# Fitting a minibinder to a pectinesterase inhibitor domain

A tyrosine, with a leucine, a histidine and several acidic residues nearby, marks a helical surface of the pectinesterase inhibitor domain-containing protein from Lactuca virosa. That protein is the target of a 71-residue minibinder.

Target sequence: MTSLSFTKIFFFFLITLLSSISNVYSSPPYEFVNQVCSKQDNPNLCLEVLKSDSRSEFAQNITIVTQIAVDFAVKNATKTRDYFRGVTAGPPGVMKSLSDCMDAYNNTITSLKICMSEDDCSLTSYDIHSAGDEVKRCQDIVDSNGAHGSFITSINTIIENVCWLCESLASLMCKD

Starting binder: MNMRRFRELADILIEARATGNRSKFQKGLIRLAVLLSRAGSPEAEPVARAADTMDPAENEAVIRYVKRDRN

Predicted starting complex, target first:
């Protein structure tokens, strides 16, 4: 084992270093994310949301996973609000519904942006729930004004489901 | 309006003011403004303005409001 002790000592140090580096690099991609998503009400949505972000590949704790989901929700709620803003012509009742939905989505975005800011899982859960309630308020407005086409309802359904995923992940933070 | 959540936010605001935690106070105002906006309360706008400006007089007006209406 030690007949050329200096060289063998360097090999053992190198093997130890490579094992440490290999442990980081050789961890199966998405191992933690796959485990977390298998326990969600909608595992496929969970995987789609989380795997859209490269941080998920080697994530190892629920706080990072929750942050990734929240960031996805912020991004997509913002795109949705901007889509509503971009509709510049239509029947007056449709245009009013889009204006009211933009206001609701501003509240959704605001709540999602602050939800991880205080390292308090109870406040995180509160803010995410509030964000989902605002998306539901937009859908209630749309329904009251004689329903848009299925596209707006489809968008709202997606965002509500992402908010639900975020809230479920936040609840795991409380257990951790 | 969800009165349990209103009282939770009121308690957060009162504590944050008492401890001088301006960041927690401002986020509490934002949360209260969203709650009030969903309820259609006319108090949503003054609370949102207080969160934006962090003006001491507006902040104290919100504290008086939440203390009055907690019950």
């Amino acid at each position: 084992m030690t007949s050329l002790s200096f060289t063998k000592i360097f090999f053992f140090f190198l093997i130890t270093l490579l094992s440490s580096i290999s442990n980081v690099y050789s961890s199966p991609p998405y191992e933690f994310v796959n485990q977390v998503c298998s326990k969600q009400d909608n595992p496929n949505l969970c995987l789609e949301v989380l795997k859209s972000d490269s941080r998920s590949e080697f994530a190892q704790n629920i706080t990072i996973v929750t942050q990734i989901a929240v960031d996805f929700a912020v991004k997509n709620a913002t795109k949705t609000r901007d889509y509503f803003r971009g509709v510049t012509a239509g029947p007056p009742g449709v245009m009013k519904s889009l204006s009211d939905c933009m206001d609701a989505y501003n509240n959704t975005i605001t709540s999602l942006k602050i939800c991880m800011s205080e390292d308090d899982c109870s406040l995180t859960s509160y803010d995410i729930h509030s964000a989902g309630d605002e998306v539901k308020r937009c859908q209630d407005i749309v329904d009251s004004n004689g329903a848009h086409g299925s596209f707006i309802t489809s968008i709202n359904t997606i965002i509500e489901n992402v908010c639900w995923l975020c809230e479920s992940l936040a609840s795991l933070m409380c257990k951790d | 309006m969800n009165m349990r959540r209103f009282r939770e936010l009121a308690d957060i605001l009162i504590e944050a003011r008492a401890t001088g935690n301006r960041s927690k106070f401002q986020k509490g105002l934002i949360r209260l403004a969203v709650l009030l906006s969903r309820a259609g309360s006319p108090e949503a706008e003054p609370v949102a303005r207080a969160a934006d400006t962090m003006d001491p007089a507006e902040n104290e007006a919100v504290i008086r409001y939440v203390k009055r209406d907690r019950n």

Every structure and binding outcome here comes from computation rather than experiment. The tyrosine is Y126, and all residues named with numbers above 100 are the target's, while the rest are the binder's. Each candidate is made from, and compared with, the best design so far.

## Helices 1 and 2 across Y126

Binder R5, in helix 1, rests against target Y126, while K27, in helix 2, meets S117 and E118. On a budget that covers only improvements, does R5I/K27S qualify?

It does not: predicted binding falls sharply, and the binder has no reliable placement. Either long, basic side chain may matter, but the paired mutations cannot show which.

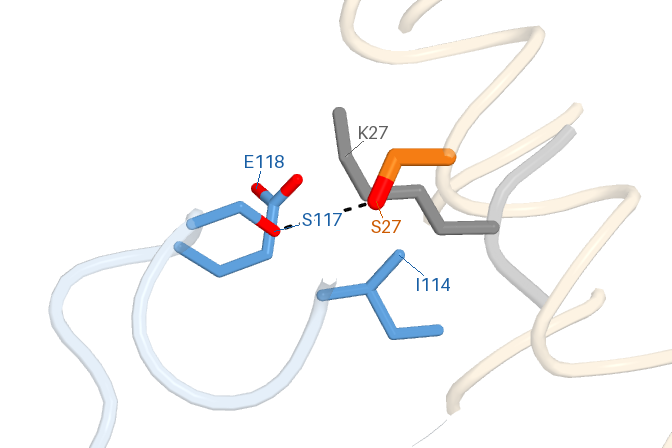
K27S beside target I114, S117 and E118, with the old side chain gray, the new one orange and target residues blue. In every panel, a dashed line is a polar contact in that particular model; a bond that most other predictions lack is treated as absent in the text.

L35, in helix 2, only grazes Y126. What consequence does L35R have?

Binding is predicted to weaken, and the pose becomes uncertain. Leucine may support the binder's own packing in a way that a charged residue cannot.

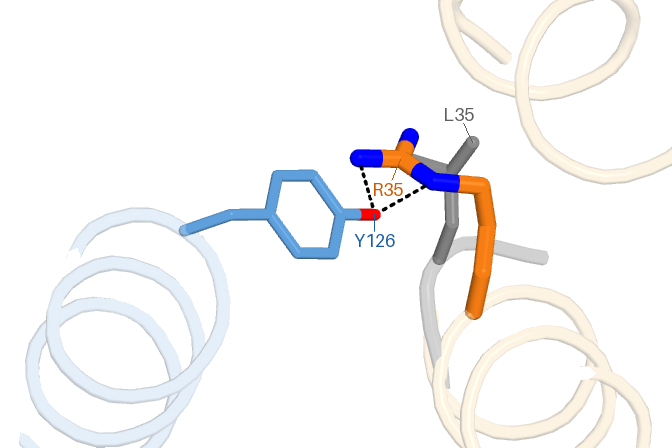
L35R beside target Y126.

R38, in helix 2, touches D133 and hydrogen-bonds to its backbone, but lies near the target's positive R137. How does R38E alter the interaction?

The modelled interaction is greatly enhanced, and R38E is carried forward. E38 makes no lasting contact, but the binder shifts: N2 hydrogen-bonds to D133 and R5 reaches H129 and S130, while helix 2 gives up contacts with I114 and S117. Relieving repulsion from R137 plausibly allows a better seating.

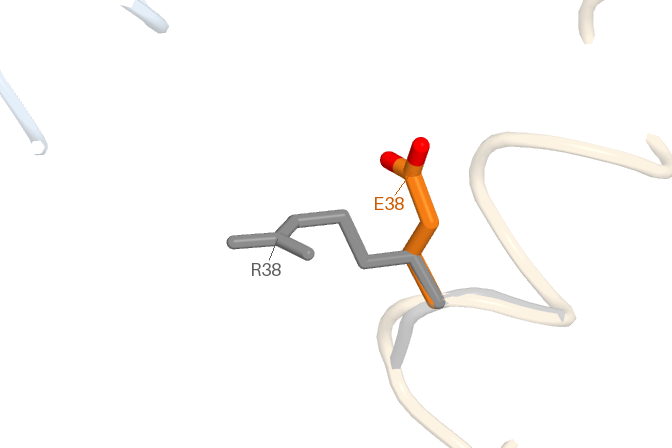
R38E, with the old binder laid onto the new pose and no target residue close enough to draw.

R5 now lies along Y126, H129 and S130, with a hydrogen bond to S130 and a salt bridge to D133. Is R5L likely to strengthen binding?

No, it is predicted to weaken binding greatly, and no dependable pose emerges. Leucine can cover an aromatic ring, but it lacks the reach and polar tip that probably anchor this position.

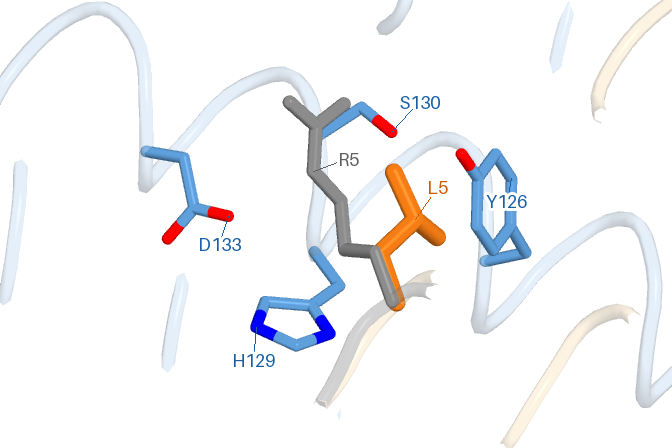
R5L laid onto the earlier design's pose, with target Y126, H129, S130 and D133.

## Helix 2 and the acidic patch

R31 contacts L123 and Y126 and forms salt bridges with E118 and D127. How would a binder differing only by R31H compare?

Its predicted affinity is far lower, and its placement is unresolved. Histidine is shorter and mostly neutral, so it presumably cannot link these carboxylates.

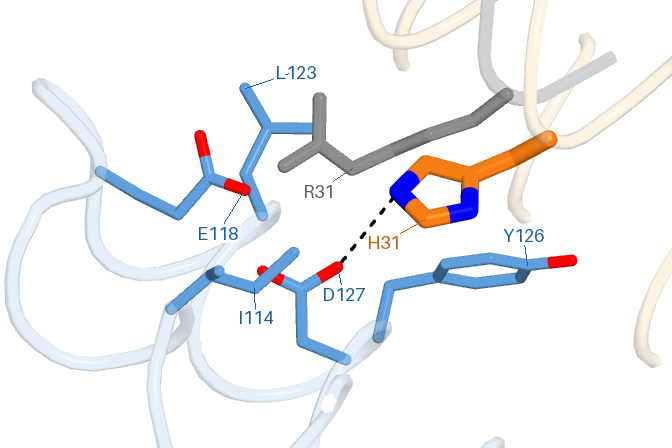
R31H among target I114, E118, L123, Y126 and D127.

K27 now pairs with E118 and leans on L123, while L35 just brushes Y126. Does K27R/L35W tend to improve or spoil binding?

It badly spoils predicted binding, leaving no trustworthy pose. The charge is preserved, so arginine's broader tip or tryptophan's bulk may be responsible.

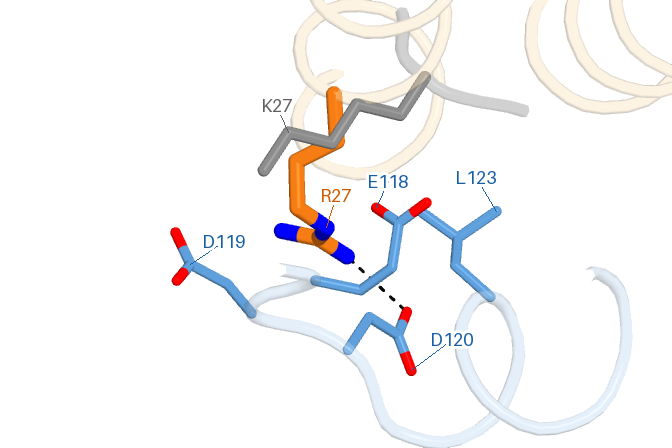
K27R near target E118, D119, D120 and L123.

## Helix 1 and the surface around H129

E8 touches Y126 and hydrogen-bonds to H129, close to the target's negative E167. R70, in helix 4, has no consistent target contact. Does E8Q/R70L qualify as an improvement?

It qualifies: predicted binding goes up, and both mutations are kept. Q8 stays against Y126 and hydrogen-bonds to S125, while L70 remains off the interface. Removing a negative charge near E167 is a plausible reason, though neither mutation is tested alone here.

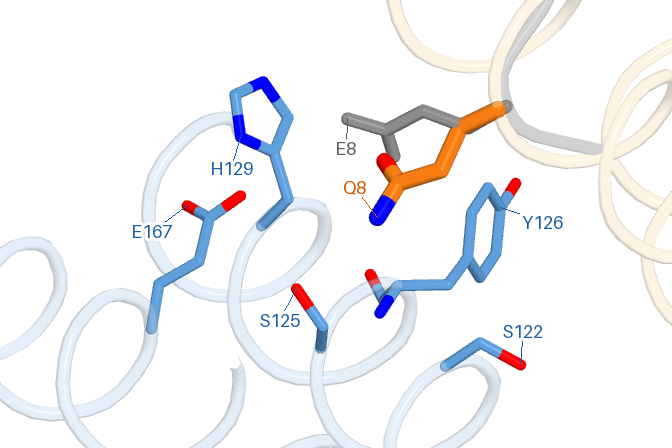
E8Q with target S122, S125, Y126, H129 and E167.

With Q8 meeting S125 and Y126, and E38 holding no steady partner, what does the reversal Q8E/E38R do to binding?

Computed binding becomes much weaker. The binder shifts, restoring contact between R38 and D133 and between helix 2 and I114. E8 has no stable contact, N2 loses D133, and R4 loses H129 and E167. Both mutations bring back potential charge repulsion, which may drive the move.

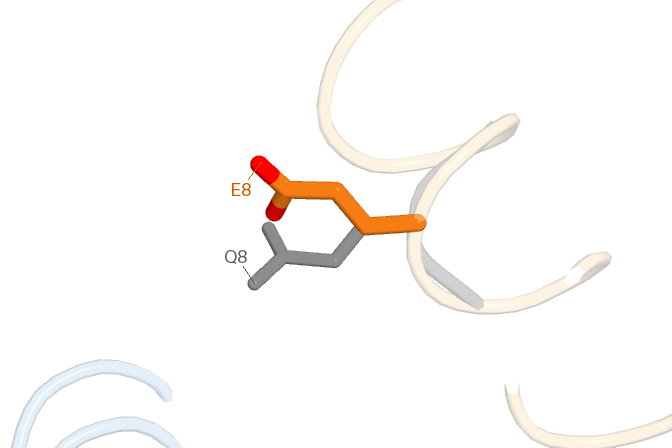
Q8E, with the old binder laid onto the new pose and no target residue near enough to show.

R4 lies against H129 and forms a salt bridge with E167, while R5 engages Y126, H129, S130 and D133. How does R4L/R5K change the interaction?

The predicted interaction is diminished. K5 keeps the arginine's contacts, but L4 loses hold of the target. The missing bridge to E167 is a likely cost, although lysine may contribute too.

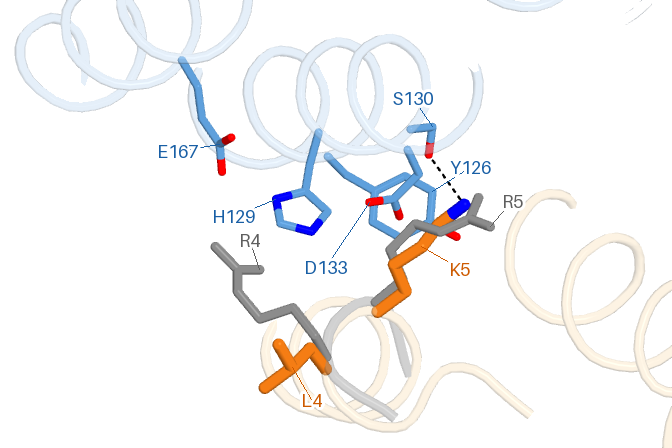
R4L/R5K with target Y126, H129, S130, D133 and E167.

I12 sits against S122 and L123, and R5 spans Y126 to D133. Is R5K/I12L likely to strengthen binding?

No, a large loss is predicted. Both new residues keep the old partners, although K24 loses its hydrogen bond to S122 and R31 its packing against E118. These modest changes do not readily explain so large a drop.

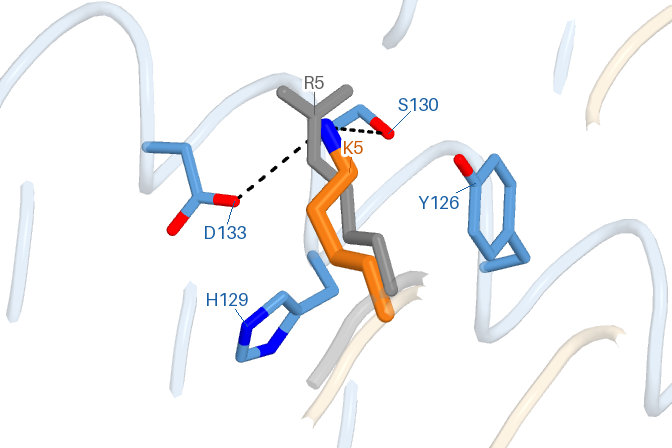
R5K with target Y126, H129, S130 and D133.

R17, in helix 1, makes no persistent contact with the target. How would affinity compare with R17Q as the only change?

Predicted affinity is roughly unchanged, and the mutation is not kept. Q17 also lacks a partner, which probably explains the indifference.

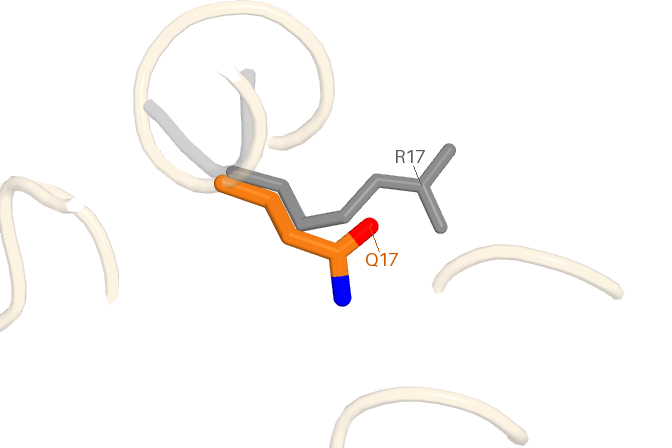
R17Q, with no target residue close enough to draw.

Q8 hydrogen-bonds to S125 and touches Y126. Would Q8M tend to help or harm binding?

It improves predicted binding and joins the best design so far. M8 gives up the hydrogen bond but nestles against S125, Y126 and H129. A flexible, nonpolar chain seems to fit these rings better than glutamine, while also avoiding glutamate's charge near E167.

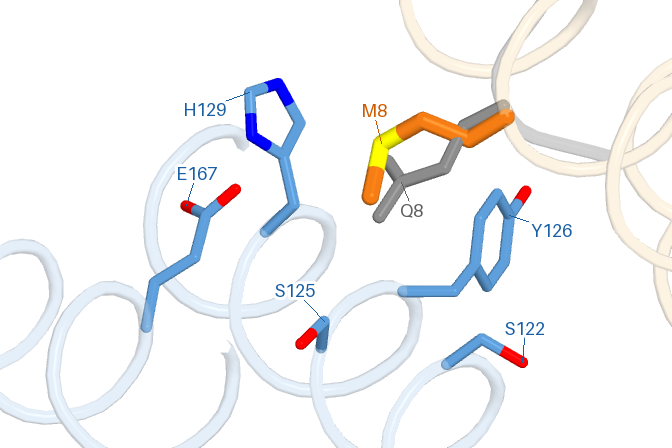
Q8M with target S122, S125, Y126, H129 and E167.

R4 contacts H129 and E167, and I12 contacts S122 and L123. Does R4E/I12M earn a place in a budget reserved for gains?

It does not; predicted binding goes down. M12 keeps isoleucine's neighbors and E4 still touches H129, but the bridge to E167 disappears. As with the candidate containing L4, this suggests a preference for positive charge at position 4 without isolating it.

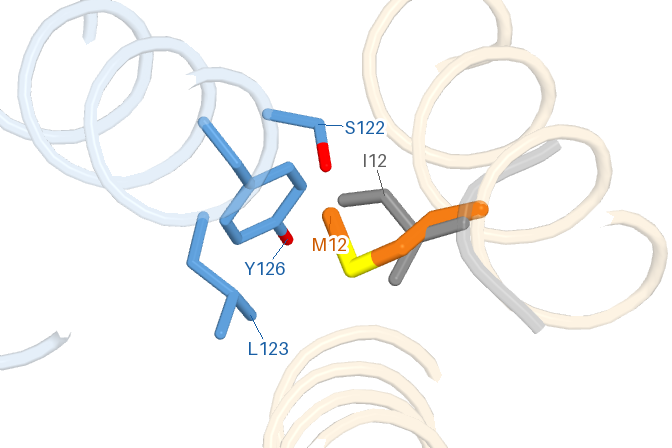
I12M beside target S122, L123 and Y126.

L9 rests on Y126, alongside R5 and its network with H129, S130 and D133. What follows from R5K/L9E?

Modelled binding becomes much weaker. K5 retains only Y126, which E9 scarcely reaches. The binder slides toward N107, I114 and S117, and N2, R4 and M8 lose contacts. A carboxylate is probably ill suited to this nonpolar spot, though R5K may share the blame.

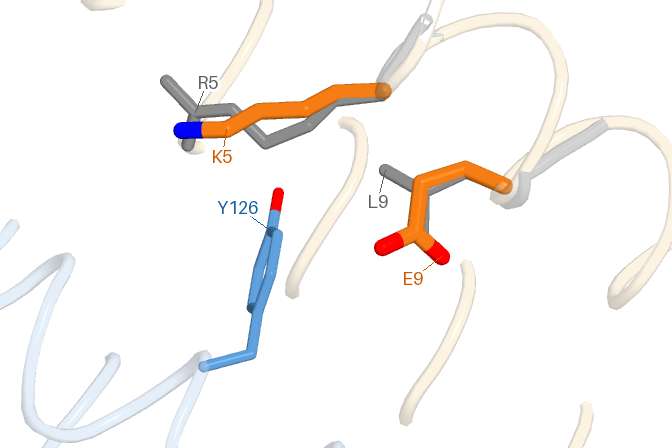
R5K/L9E beside target Y126, with the old binder laid onto the new pose.

## From Y126 to E118 and D120

L9 touches Y126, while K27 meets L123 and forms a salt bridge with E118. How does L9N/K27E affect the interaction?

The computed interaction is greatly diminished, with no convincing placement. E27 would be expected to repel E118, and N9 puts a polar group at a nonpolar contact; either could be costly.

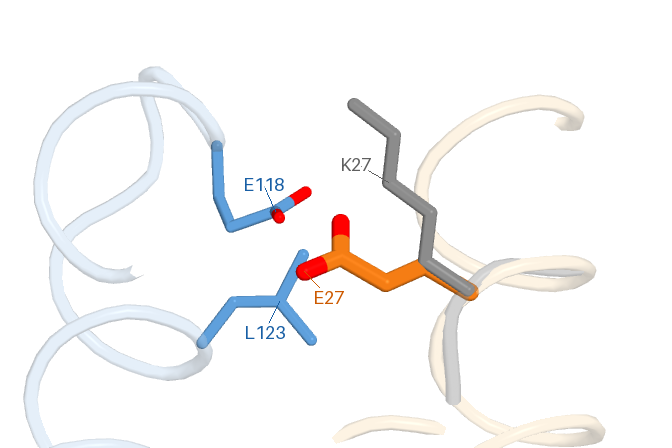
K27E laid onto the earlier design's pose, with target E118 and L123.

Is L9V, which shortens that leucine against Y126, likely to strengthen binding?

No, it is predicted to be about neutral, and L9 stays. V9 still contacts Y126, although R5 loses its hydrogen bond to S130. A smaller hydrophobic residue appears adequate.

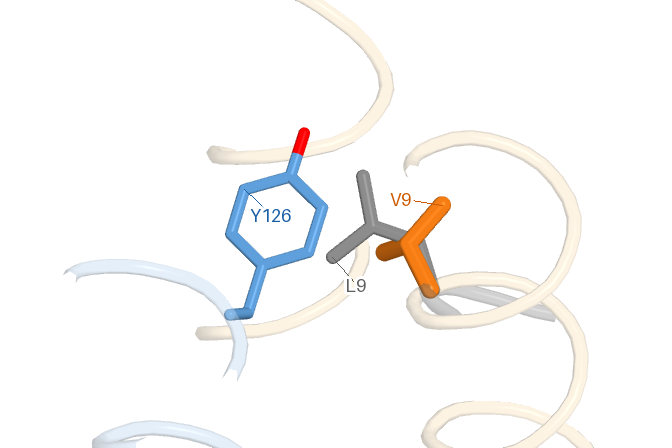
L9V beside target Y126.

K24, in helix 2, touches L123, forms a salt bridge with D120 in a target loop and hydrogen-bonds to S122. How would a version carrying K24L compare?

Its expected affinity is far lower. The binder adopts a different pose, with L24 against T110, K113 and I114. Lysine's polar contacts probably help fix the binder's position along the target.

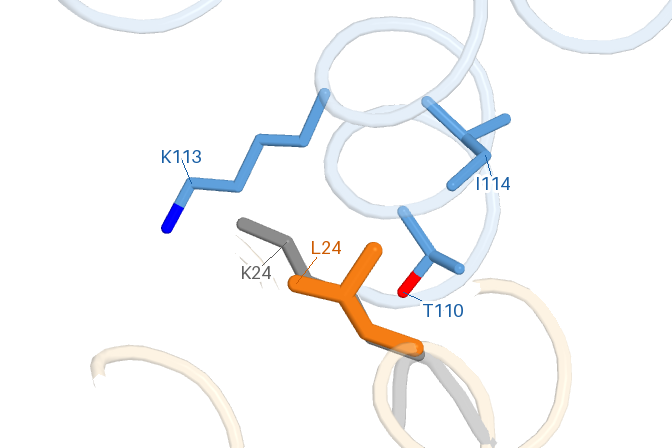
K24L with target T110, K113 and I114, the old binder laid onto the new pose.

K27 lies against L123 and pairs its charge with E118. Does K27F tend to improve binding or spoil it?

It spoils predicted binding severely. F27 still touches E118 and L123, but the salt bridge is gone, as is the hydrogen bond from K24 to S122. Packing alone apparently cannot replace the charge pair.

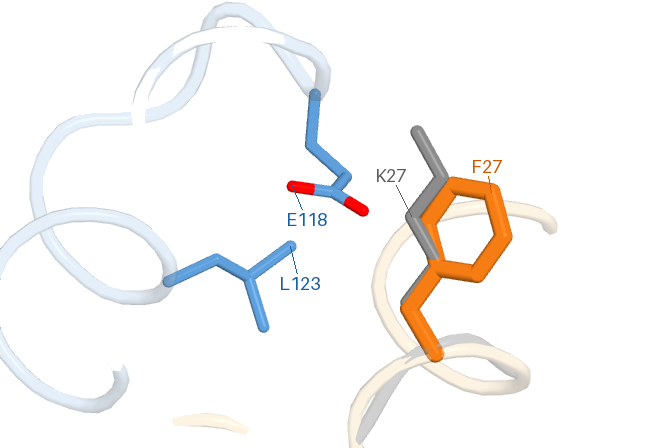
K27F beside target E118 and L123.

## The whole interface

The best design overall is the Q8M candidate, which carries E8M/R38E/R70L relative to the start. It is predicted to bind far better than the starting binder, with a confidently modelled interface.

Final binder: MNMRRFRMLADILIEARATGNRSKFQKGLIRLAVLLSEAGSPEAEPVARAADTMDPAENEAVIRYVKRDLN

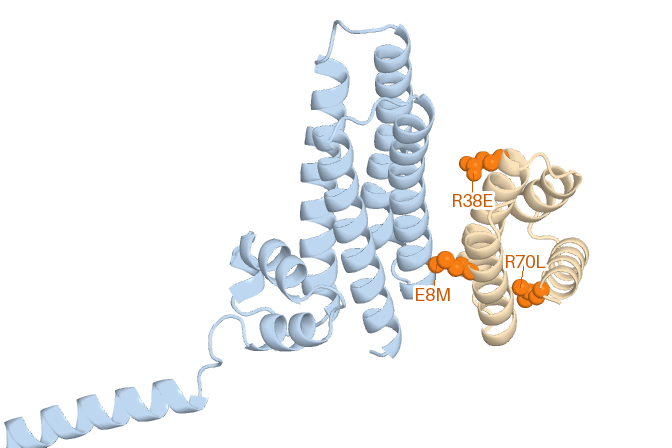
The final complex, with the target pale blue, the binder pale orange and side chains that differ from the start as orange spheres.

The predictions favor a nonpolar center bordered by positive charges. In the center, binder M8, L9 and I12 cover target Y126 and its neighbors S122, L123, S125 and H129. Methionine is the best residue tried at position 8, and position 9 accepts leucine or valine.

Around them, the models favor long, basic side chains: R5 for D133, K24 for D120, K27 for E118, R31 for E118 and D127, and, less certainly, R4 for E167. N2 adds a hydrogen bond to D133. Arginine is the safer choice at position 5, since every candidate with lysine there fares worse, though always alongside another mutation.

The predictions argue against replacing these basic residues with nonpolar, shorter or acidic ones, and against arginine at position 35. They also suggest avoiding polar residues at position 9 and like charges across the interface, particularly a positive residue at 38 near target R137 and, more tentatively, a negative one at 8 near target E167.